Interviewer: The target is a bacterial DUF3969 family protein, with this sequence: MKISINADDLDQFKFFLNTLLLGGVTALLQKKANIDDIEYLMFGPKSIELLKLIPVEPVYSDLIHQGTEIEDIASLLPGELNNYLESLQEAILHNYQSISLSKQDPVKITLFFDKTEYLVK

The starting antibody Fv, numbered sequentially along each chain, is: VH: EVQLVESGGGLVQPGGSLRLSCAASGFTYSIPYMHWVRQAPGKGLEWVASINVDSGKTYYADSVKGRFTISADTSKNTAYLQMNSLRAEDTAVYYCARSYFPSFFRYWGQGTLVTVSS VL: DIQMTQSPSSLSASVGDRVTITCRASQSVVRQLAWYQQKPGKAPKLLIYSADRLESGVPSRFSGSRSGTDFTLTISSLQPEDFATYYCQQALIYPLTFGQGTKVEIK

This is the structural model for those sequences.
Amino acid sequence: MKISINADDLDQFKFFLNTLLLGGVTALLQKKANIDDIEYLMFGPKSIELLKLIPVEPVYSDLIHQGTEIEDIASLLPGELNNYLESLQEAILHNYQSISLSKQDPVKITLFFDKTEYLVK
Amino acid sequence: EVQLVESGGGLVQPGGSLRLSCAASGFTYSIPYMHWVRQAPGKGLEWVASINVDSGKTYYADSVKGRFTISADTSKNTAYLQMNSLRAEDTAVYYCARSYFPSFFRYWGQGTLVTVSS
Amino acid sequence: DIQMTQSPSSLSASVGDRVTITCRASQSVVRQLAWYQQKPGKAPKLLIYSADRLESGVPSRFSGSRSGTDFTLTISSLQPEDFATYYCQQALIYPLTFGQGTKVEIK
Repeated sequence: MKISINADDLDQFKFFLNTLLLGGVTALLQKKANIDDIEYLMFGPKSIELLKLIPVEPVYSDLIHQGTEIEDIASLLPGELNNYLESLQEAILHNYQSISLSKQDPVKITLFFDKTEYLVK
Repeated sequence: EVQLVESGGGLVQPGGSLRLSCAASGFTYSIPYMHWVRQAPGKGLEWVASINVDSGKTYYADSVKGRFTISADTSKNTAYLQMNSLRAEDTAVYYCARSYFPSFFRYWGQGTLVTVSS
Repeated sequence: DIQMTQSPSSLSASVGDRVTITCRASQSVVRQLAWYQQKPGKAPKLLIYSADRLESGVPSRFSGSRSGTDFTLTISSLQPEDFATYYCQQALIYPLTFGQGTKVEIK
């Protein structure tokens, strides 16, 4: 199963990425997801490689790098984990102030399953 | 381009007060943390205070707690450091800095000198 | 409070030399460590964040590494513009703390 994201401009991409990061970090804060699953999903080498291709503000790559440290903090400094996750969440929430969505070009998700394509509007 | 400009430094007697300002310009996007870092003449760097402009959460070094107050005016993109009950050991160049997180200081001003002497 | 101990406090080197500066944290800071360069009369400049990540616009001769609570800044081939004072800083726990600095001087 393969899922593709199609964003026509940087603000659409930033809105989608920021919202995905918010969901992941919030799920960790609410203890509703495993750290390993969230790190594998969004705080790994694939996400870092994606951001090398896209000229967005440094905060987005910085968020990904900070996310790679969550498991280490949980194991070595568990008393700092919630503060660390809260600081990530605060940065993610702040980023919405700098994202300007055009009503003419909304963020779209295109789903691909092998040889079948679905548009999500 | 991106600039942070400190002002308000000067000579003050012990027990006096000063208010430092840090005006930011050239940012095409908002950055939530503002910091003050000081450096005494011939000495190293010392973190003084931080504020998150969204939450209003503030953090202070023990050496300045109760005497210094960090604040921000987001409409002016400016941070402030109110320094009361100044002591000779507060003599330093005061740098402002900004960051996306509470910790890594990516953007720095040029510093303003505060001299506290009797 | 987390104390950051830099070594050496100063060193002399020639252009082209490999320079290594170390920093030890008094407790784990995971990879939440930054390195700064400061030239006389100037503000500090971020070189390395998250222990080993090179800041944009910083030359690739600079690198950082971590082994436990020991952190290293390496300059692979020293250039004339690299003579400065270098500071490490832990970026995890308030109060944020800096090392005492390492002055790199021309031999």

Designer: All structures and binding effects here are computed estimates, which only experiments could confirm.

Interviewer: How would you characterise the predicted impact of heavy Phe104Ser/light Tyr49Ser on the bound state?

Designer: It is essentially unaltered in the prediction, so the starting design remains the current lead. Heavy Phe104 only grazes target Gln66, while light Tyr49 hydrogen-bonds to target Asp62. Neither serine keeps a steady contact. However, light Arg53 gains a salt bridge to Asp62 and a hydrogen bond to target Ser61, which may compensate.

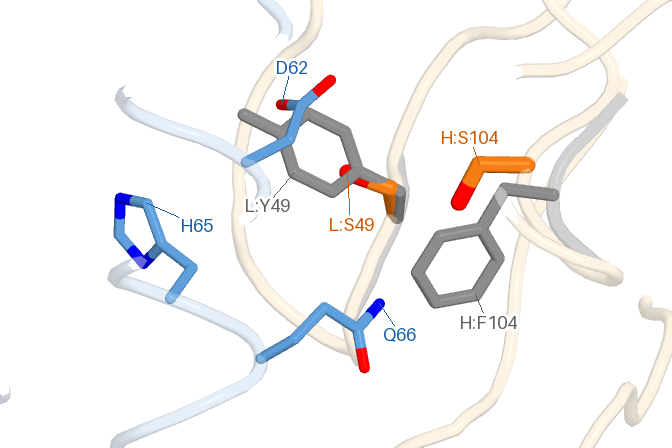
Light Tyr49Ser and heavy Phe104Ser beside target Asp62, His65 and Gln66, with old side chains gray, new ones orange and target residues blue. Here and below, any dashes link polar atoms that lie close in one sampled model; only those that persist from model to model count as bonds in the text.

Interviewer: Is heavy Tyr29Leu bad news for predicted binding?

Designer: No, it is predicted to be neither good nor bad, and the swap is not kept. The tyrosine, in CDR-H1, rests against Glu57 in a target loop, whereas leucine finds no lasting partner. That ring contact seems to contribute little.

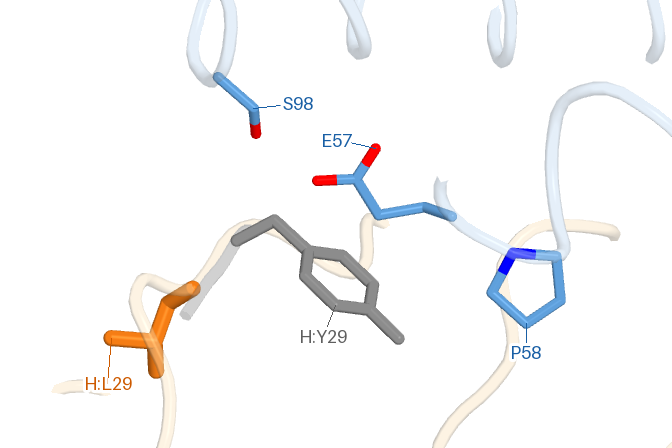
Heavy Tyr29Leu with target Glu57, Pro58 and Ser98.

Interviewer: What is the expected outcome of light Val30Lys relative to the current lead?

Designer: Binding is likely much impaired, so valine stays. From CDR-L1 it packs against target Asp72, Ile73 and Leu76. The lysine variant has no reliable pose, so its contacts are unknown. A long, charged side chain may fit poorly against this partly hydrophobic patch, even with an aspartate nearby.

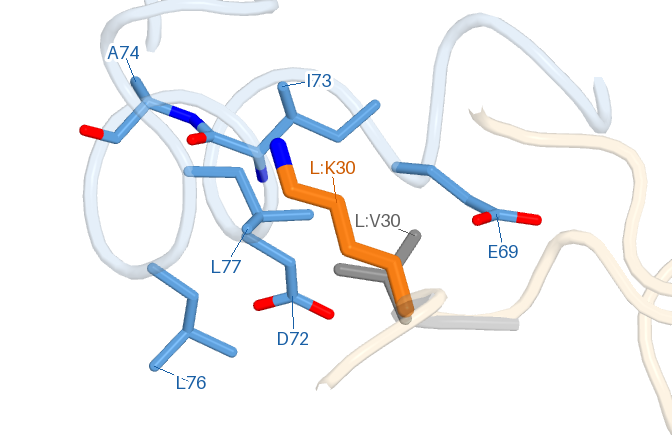
Light Val30Lys, overlaid on the earlier design's pose, with target Asp72, Ile73, Leu76 and Leu77.

Interviewer: Does light Leu92Tyr raise predicted binding?

Designer: It doesn't; it lowers it sharply in the prediction, and we keep leucine. This CDR-L3 residue just brushes target Ile73, Leu77 and Tyr84. With tyrosine, the complex cannot be placed with confidence. My inference is that a rigid ring with a polar tip is too much for that space.

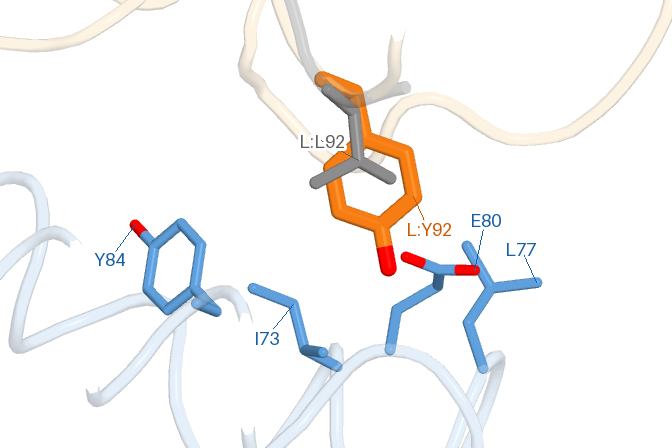
Light Leu92Tyr with target Ile73, Leu77, Glu80 and Tyr84.

Interviewer: How does light Arg53Tyr affect the modelled bound state?

Designer: Its predicted stability is about the same, so the current lead stands. The CDR-L2 arginine both hydrogen-bonds to and packs on target His65; tyrosine keeps only the packing. Elsewhere, light Tyr49 gains contact with His65 and heavy Tyr100 with target Pro58, while heavy Lys57 loses its salt bridge to target Glu90. These changes may roughly cancel.

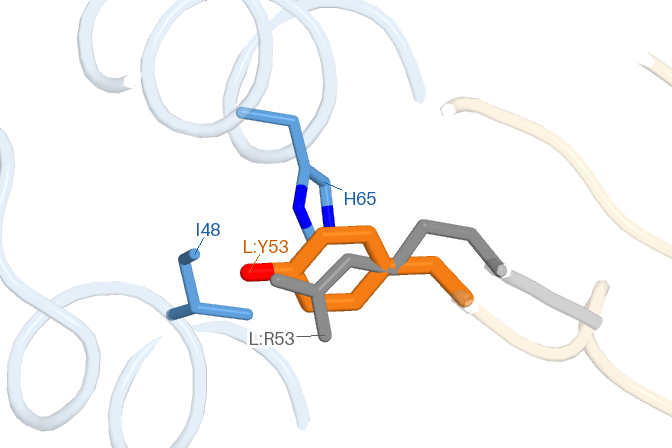
Light Arg53Tyr with target Ile48 and His65.

Interviewer: Would heavy Ile31Pro/light Gln32Arg be bad news for predicted binding?

Designer: Yes, the prediction is very bad news, and both swaps are dropped. Heavy Ile31 hardly reaches target His94, but light Gln32 hydrogen-bonds to target Gln66, Glu69 and Tyr84. The variant gives no dependable pose. Arginine could disrupt that network, or proline could distort CDR-H1; this trial cannot separate the two.

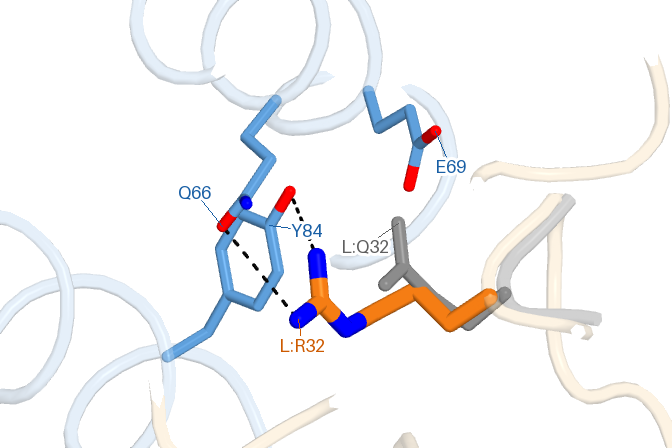
Light Gln32Arg with target Gln66, Glu69 and Tyr84.

Interviewer: What do you expect from light Ser50Glu against the current lead?

Designer: Binding is likely improved, and this becomes the current lead. The CDR-L2 serine skims target Gln66 and Glu69. Glutamate reaches far enough to pack on target His65, although it also brings a negative charge close to Glu69.

Light Arg53 gains a salt bridge to target Asp62, and heavy Ser30 and Asn52 gain hydrogen bonds to target Gln97 and Glu90, respectively. Against that, heavy Ser30 stops packing on target His94, and light Arg31 loses its salt bridge to target Asp72. The benefit may come from this wider adjustment.

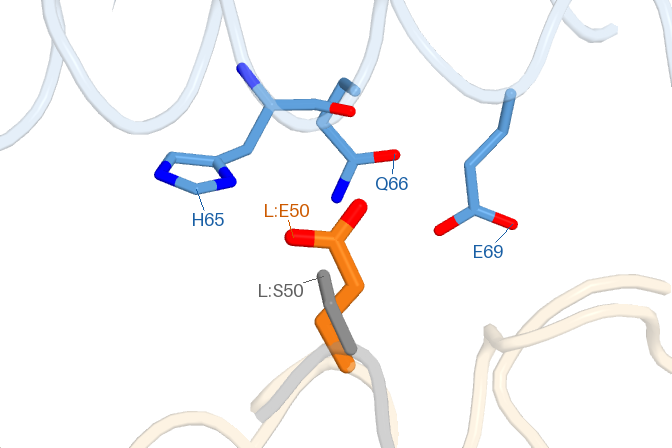
Light Ser50Glu with target His65, Gln66 and Glu69.

Interviewer: Say whether heavy Tyr29Leu/Pro32Leu raises predicted binding.

Designer: It does in the prediction, and both swaps join light Glu50 in the current lead. Heavy Pro32 packs only on target His94, whereas leucine covers Glu90, Ala91 and His94 along the helix. Heavy residue 29 leaves target Glu57 for Gln97 and Ser98, and its backbone hydrogen-bonds to His94. Heavy Ser30 gives up its bond to Gln97.

Removing proline may let CDR-H1 settle differently. Heavy Tyr29Leu alone was neutral, but in an earlier background, so the credit remains uncertain.

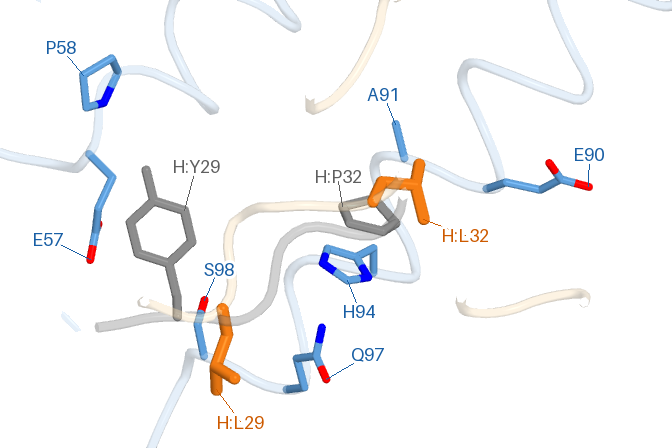
Heavy Tyr29Leu/Pro32Leu with target Glu57, Glu90, Ala91, His94, Gln97 and Ser98.

Interviewer: How would you characterise the modelled bound state with heavy Leu32Ala?

Designer: It is predicted to be strongly destabilised, so leucine stays. Alanine still touches target His94 but loses Glu90 and Ala91. This suggests that leucine's reach along the helix matters, and that simply being rid of proline is not enough.

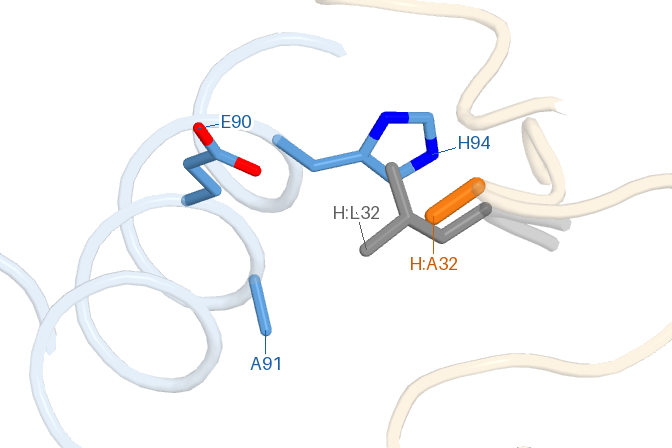
Heavy Leu32Ala with target Glu90, Ala91 and His94.

Interviewer: Is light Val30Leu/Arg53Gln bad news for predicted binding?

Designer: Yes, a large loss is predicted, and neither swap is kept. Light Leu30 retains valine's contacts with target Asp72 and Ile73 and adds Leu77. Light Gln53 packs on and hydrogen-bonds to target His65 but cannot replace arginine's salt bridge to Asp62. Light Ile93 also loses target Glu80. Gains elsewhere, including a salt bridge from light Arg31 to target Glu69, apparently fall short. Either swap could be responsible.

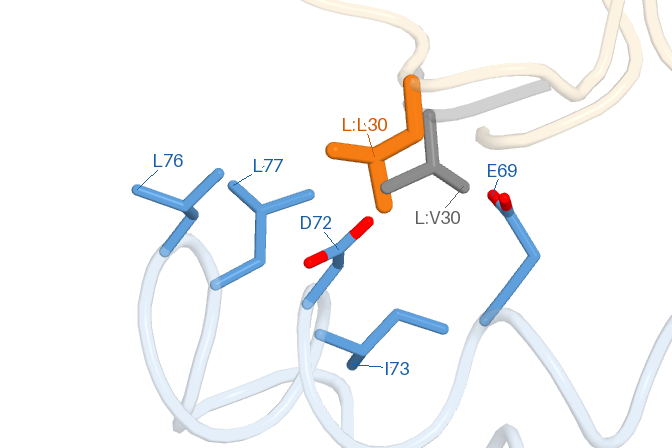
Light Val30Leu with target Asp72, Ile73, Leu76 and Leu77.

Interviewer: What is the expected outcome of light Arg53Gln alone, relative to the current lead?

Designer: Binding is likely impaired, so arginine stays. Glutamine packs on target His65 but loses the Asp62 salt bridge, though light Arg31 again pairs with target Glu69. That lost bridge is a plausible cause, since the harmless tyrosine swap came when light Arg53 had none to lose. The drop is smaller than with both swaps, suggesting that light Val30Leu carries its own cost despite its extra contact.

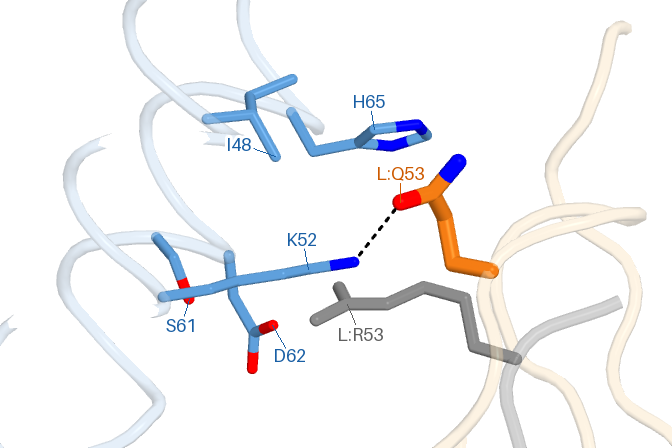
Light Arg53Gln with target Ser61, Asp62 and His65.

Interviewer: Does heavy Leu32Phe raise predicted binding?

Designer: It doesn't; predicted binding falls steeply, and the current lead is unchanged. Phenylalanine keeps target Ala91 and His94 but loses Glu90, while light Tyr49 and Glu50 gain packing on target Asp62 and Gln66, respectively. The contacts hardly explain so large a drop. Since alanine also fares badly, the site probably selects for leucine's size and shape.

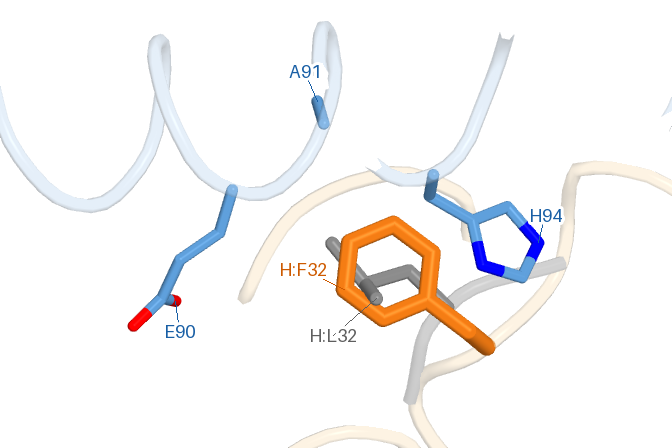
Heavy Leu32Phe with target Glu90, Ala91 and His94.

Interviewer: What impact does heavy Tyr100Met have on the modelled bound state?

Designer: It is predicted to be about as stable, so tyrosine is retained. In CDR-H3, tyrosine packs on target Val59, and methionine extends this to Ala91 and His94. The aromatic ring appears replaceable, but touching more residues brings no clear predicted gain.

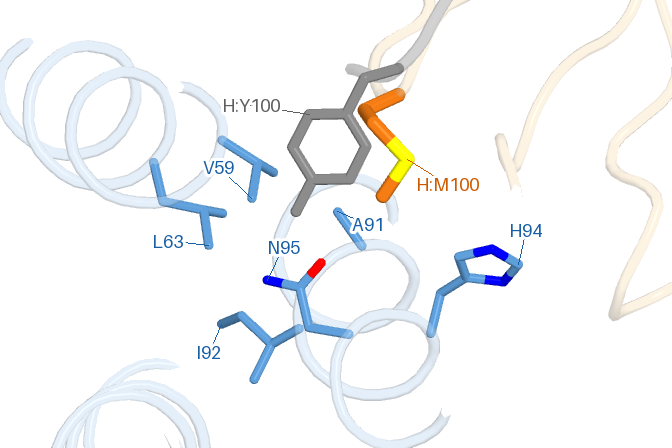
Heavy Tyr100Met with target Val59, Ala91 and His94.

Interviewer: Is light Leu92Met bad news for predicted binding?

Designer: No, the prediction is good news, and methionine enters the current lead. Here leucine packs only on target Tyr84, while methionine engages Ile73 and Leu77 as well. Its flexible, unbranched side chain can probably follow a hydrophobic surface that tyrosine's stiff ring could not.

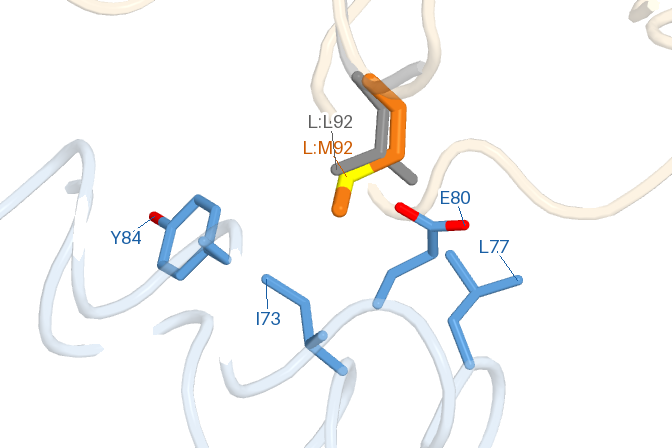
Light Leu92Met with target Ile73, Leu77, Glu80 and Tyr84.

Interviewer: What is the expected outcome of heavy Phe104Tyr/light Ile93Thr?

Designer: Binding is likely impaired relative to the current lead, so both are discarded. Heavy Phe104 has no steady contact, and tyrosine only brushes target Gln66 and Glu69. Light Thr93 packs on target Glu80, as isoleucine does. Heavy Leu32 and Phe101 gain some packing, but heavy Leu29 loses target Ser98, and heavy Tyr100 loses target Leu63 and a hydrogen bond to the Ala91 backbone. Those indirect losses may matter, though neither swap can be singled out.

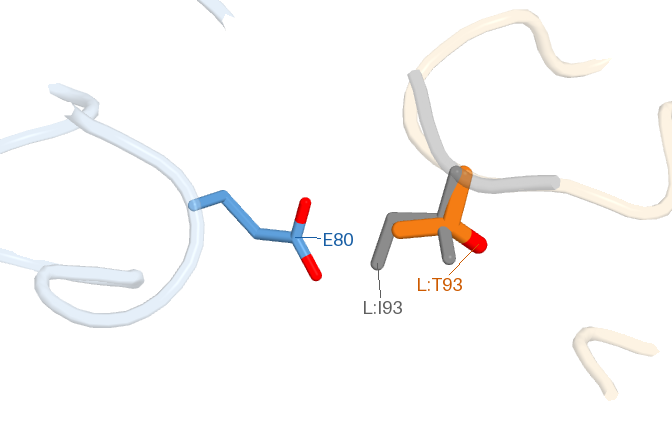
Light Ile93Thr with target Glu80.

Interviewer: Which design comes out best overall?

Designer: The one carrying heavy Tyr29Leu/Pro32Leu and light Ser50Glu/Leu92Met. It is predicted to bind far better than the start, with moderate confidence in the interface. Its sequence is: VH: EVQLVESGGGLVQPGGSLRLSCAASGFTLSILYMHWVRQAPGKGLEWVASINVDSGKTYYADSVKGRFTISADTSKNTAYLQMNSLRAEDTAVYYCARSYFPSFFRYWGQGTLVTVSS VL: DIQMTQSPSSLSASVGDRVTITCRASQSVVRQLAWYQQKPGKAPKLLIYEADRLESGVPSRFSGSRSGTDFTLTISSLQPEDFATYYCQQAMIYPLTFGQGTKVEIK

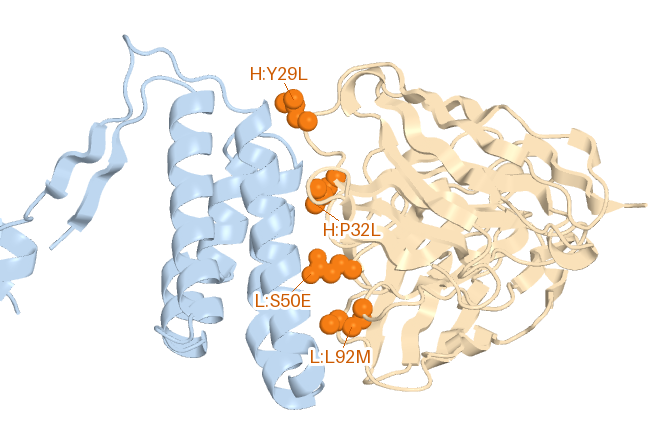
The whole final complex, with the target pale blue, the binder pale orange and the changed side chains as orange spheres.

Interviewer: So what does this target want from a binder?

Designer: The predictions favor well-fitted nonpolar side chains against its mostly helical face: leucine at heavy 32 on target Ala91 and His94, compact valine at light 30 on Asp72 and Ile73, and flexible methionine at light 92 on Ile73, Leu77 and Tyr84. Heavy Tyr100 and Phe101 cover the surface around target Val59, Leu63, Leu88 and Ala91, although the phenylalanine is never varied.

For the polar patch, they favor light Arg53 paired with target Asp62, and light Glu50, which ends up hydrogen-bonded to target Gln66. Light Arg31 and Gln32 engage target Glu69, and heavy Asp54 bonds to His94 and Gln97, but none is tested alone.

They disfavor lysine and probably leucine at light 30, tyrosine at light 92, alanine or phenylalanine at heavy 32, and glutamine at light 53. Fit seems to count for more than added bulk or simply offering positive charge to an acidic surface.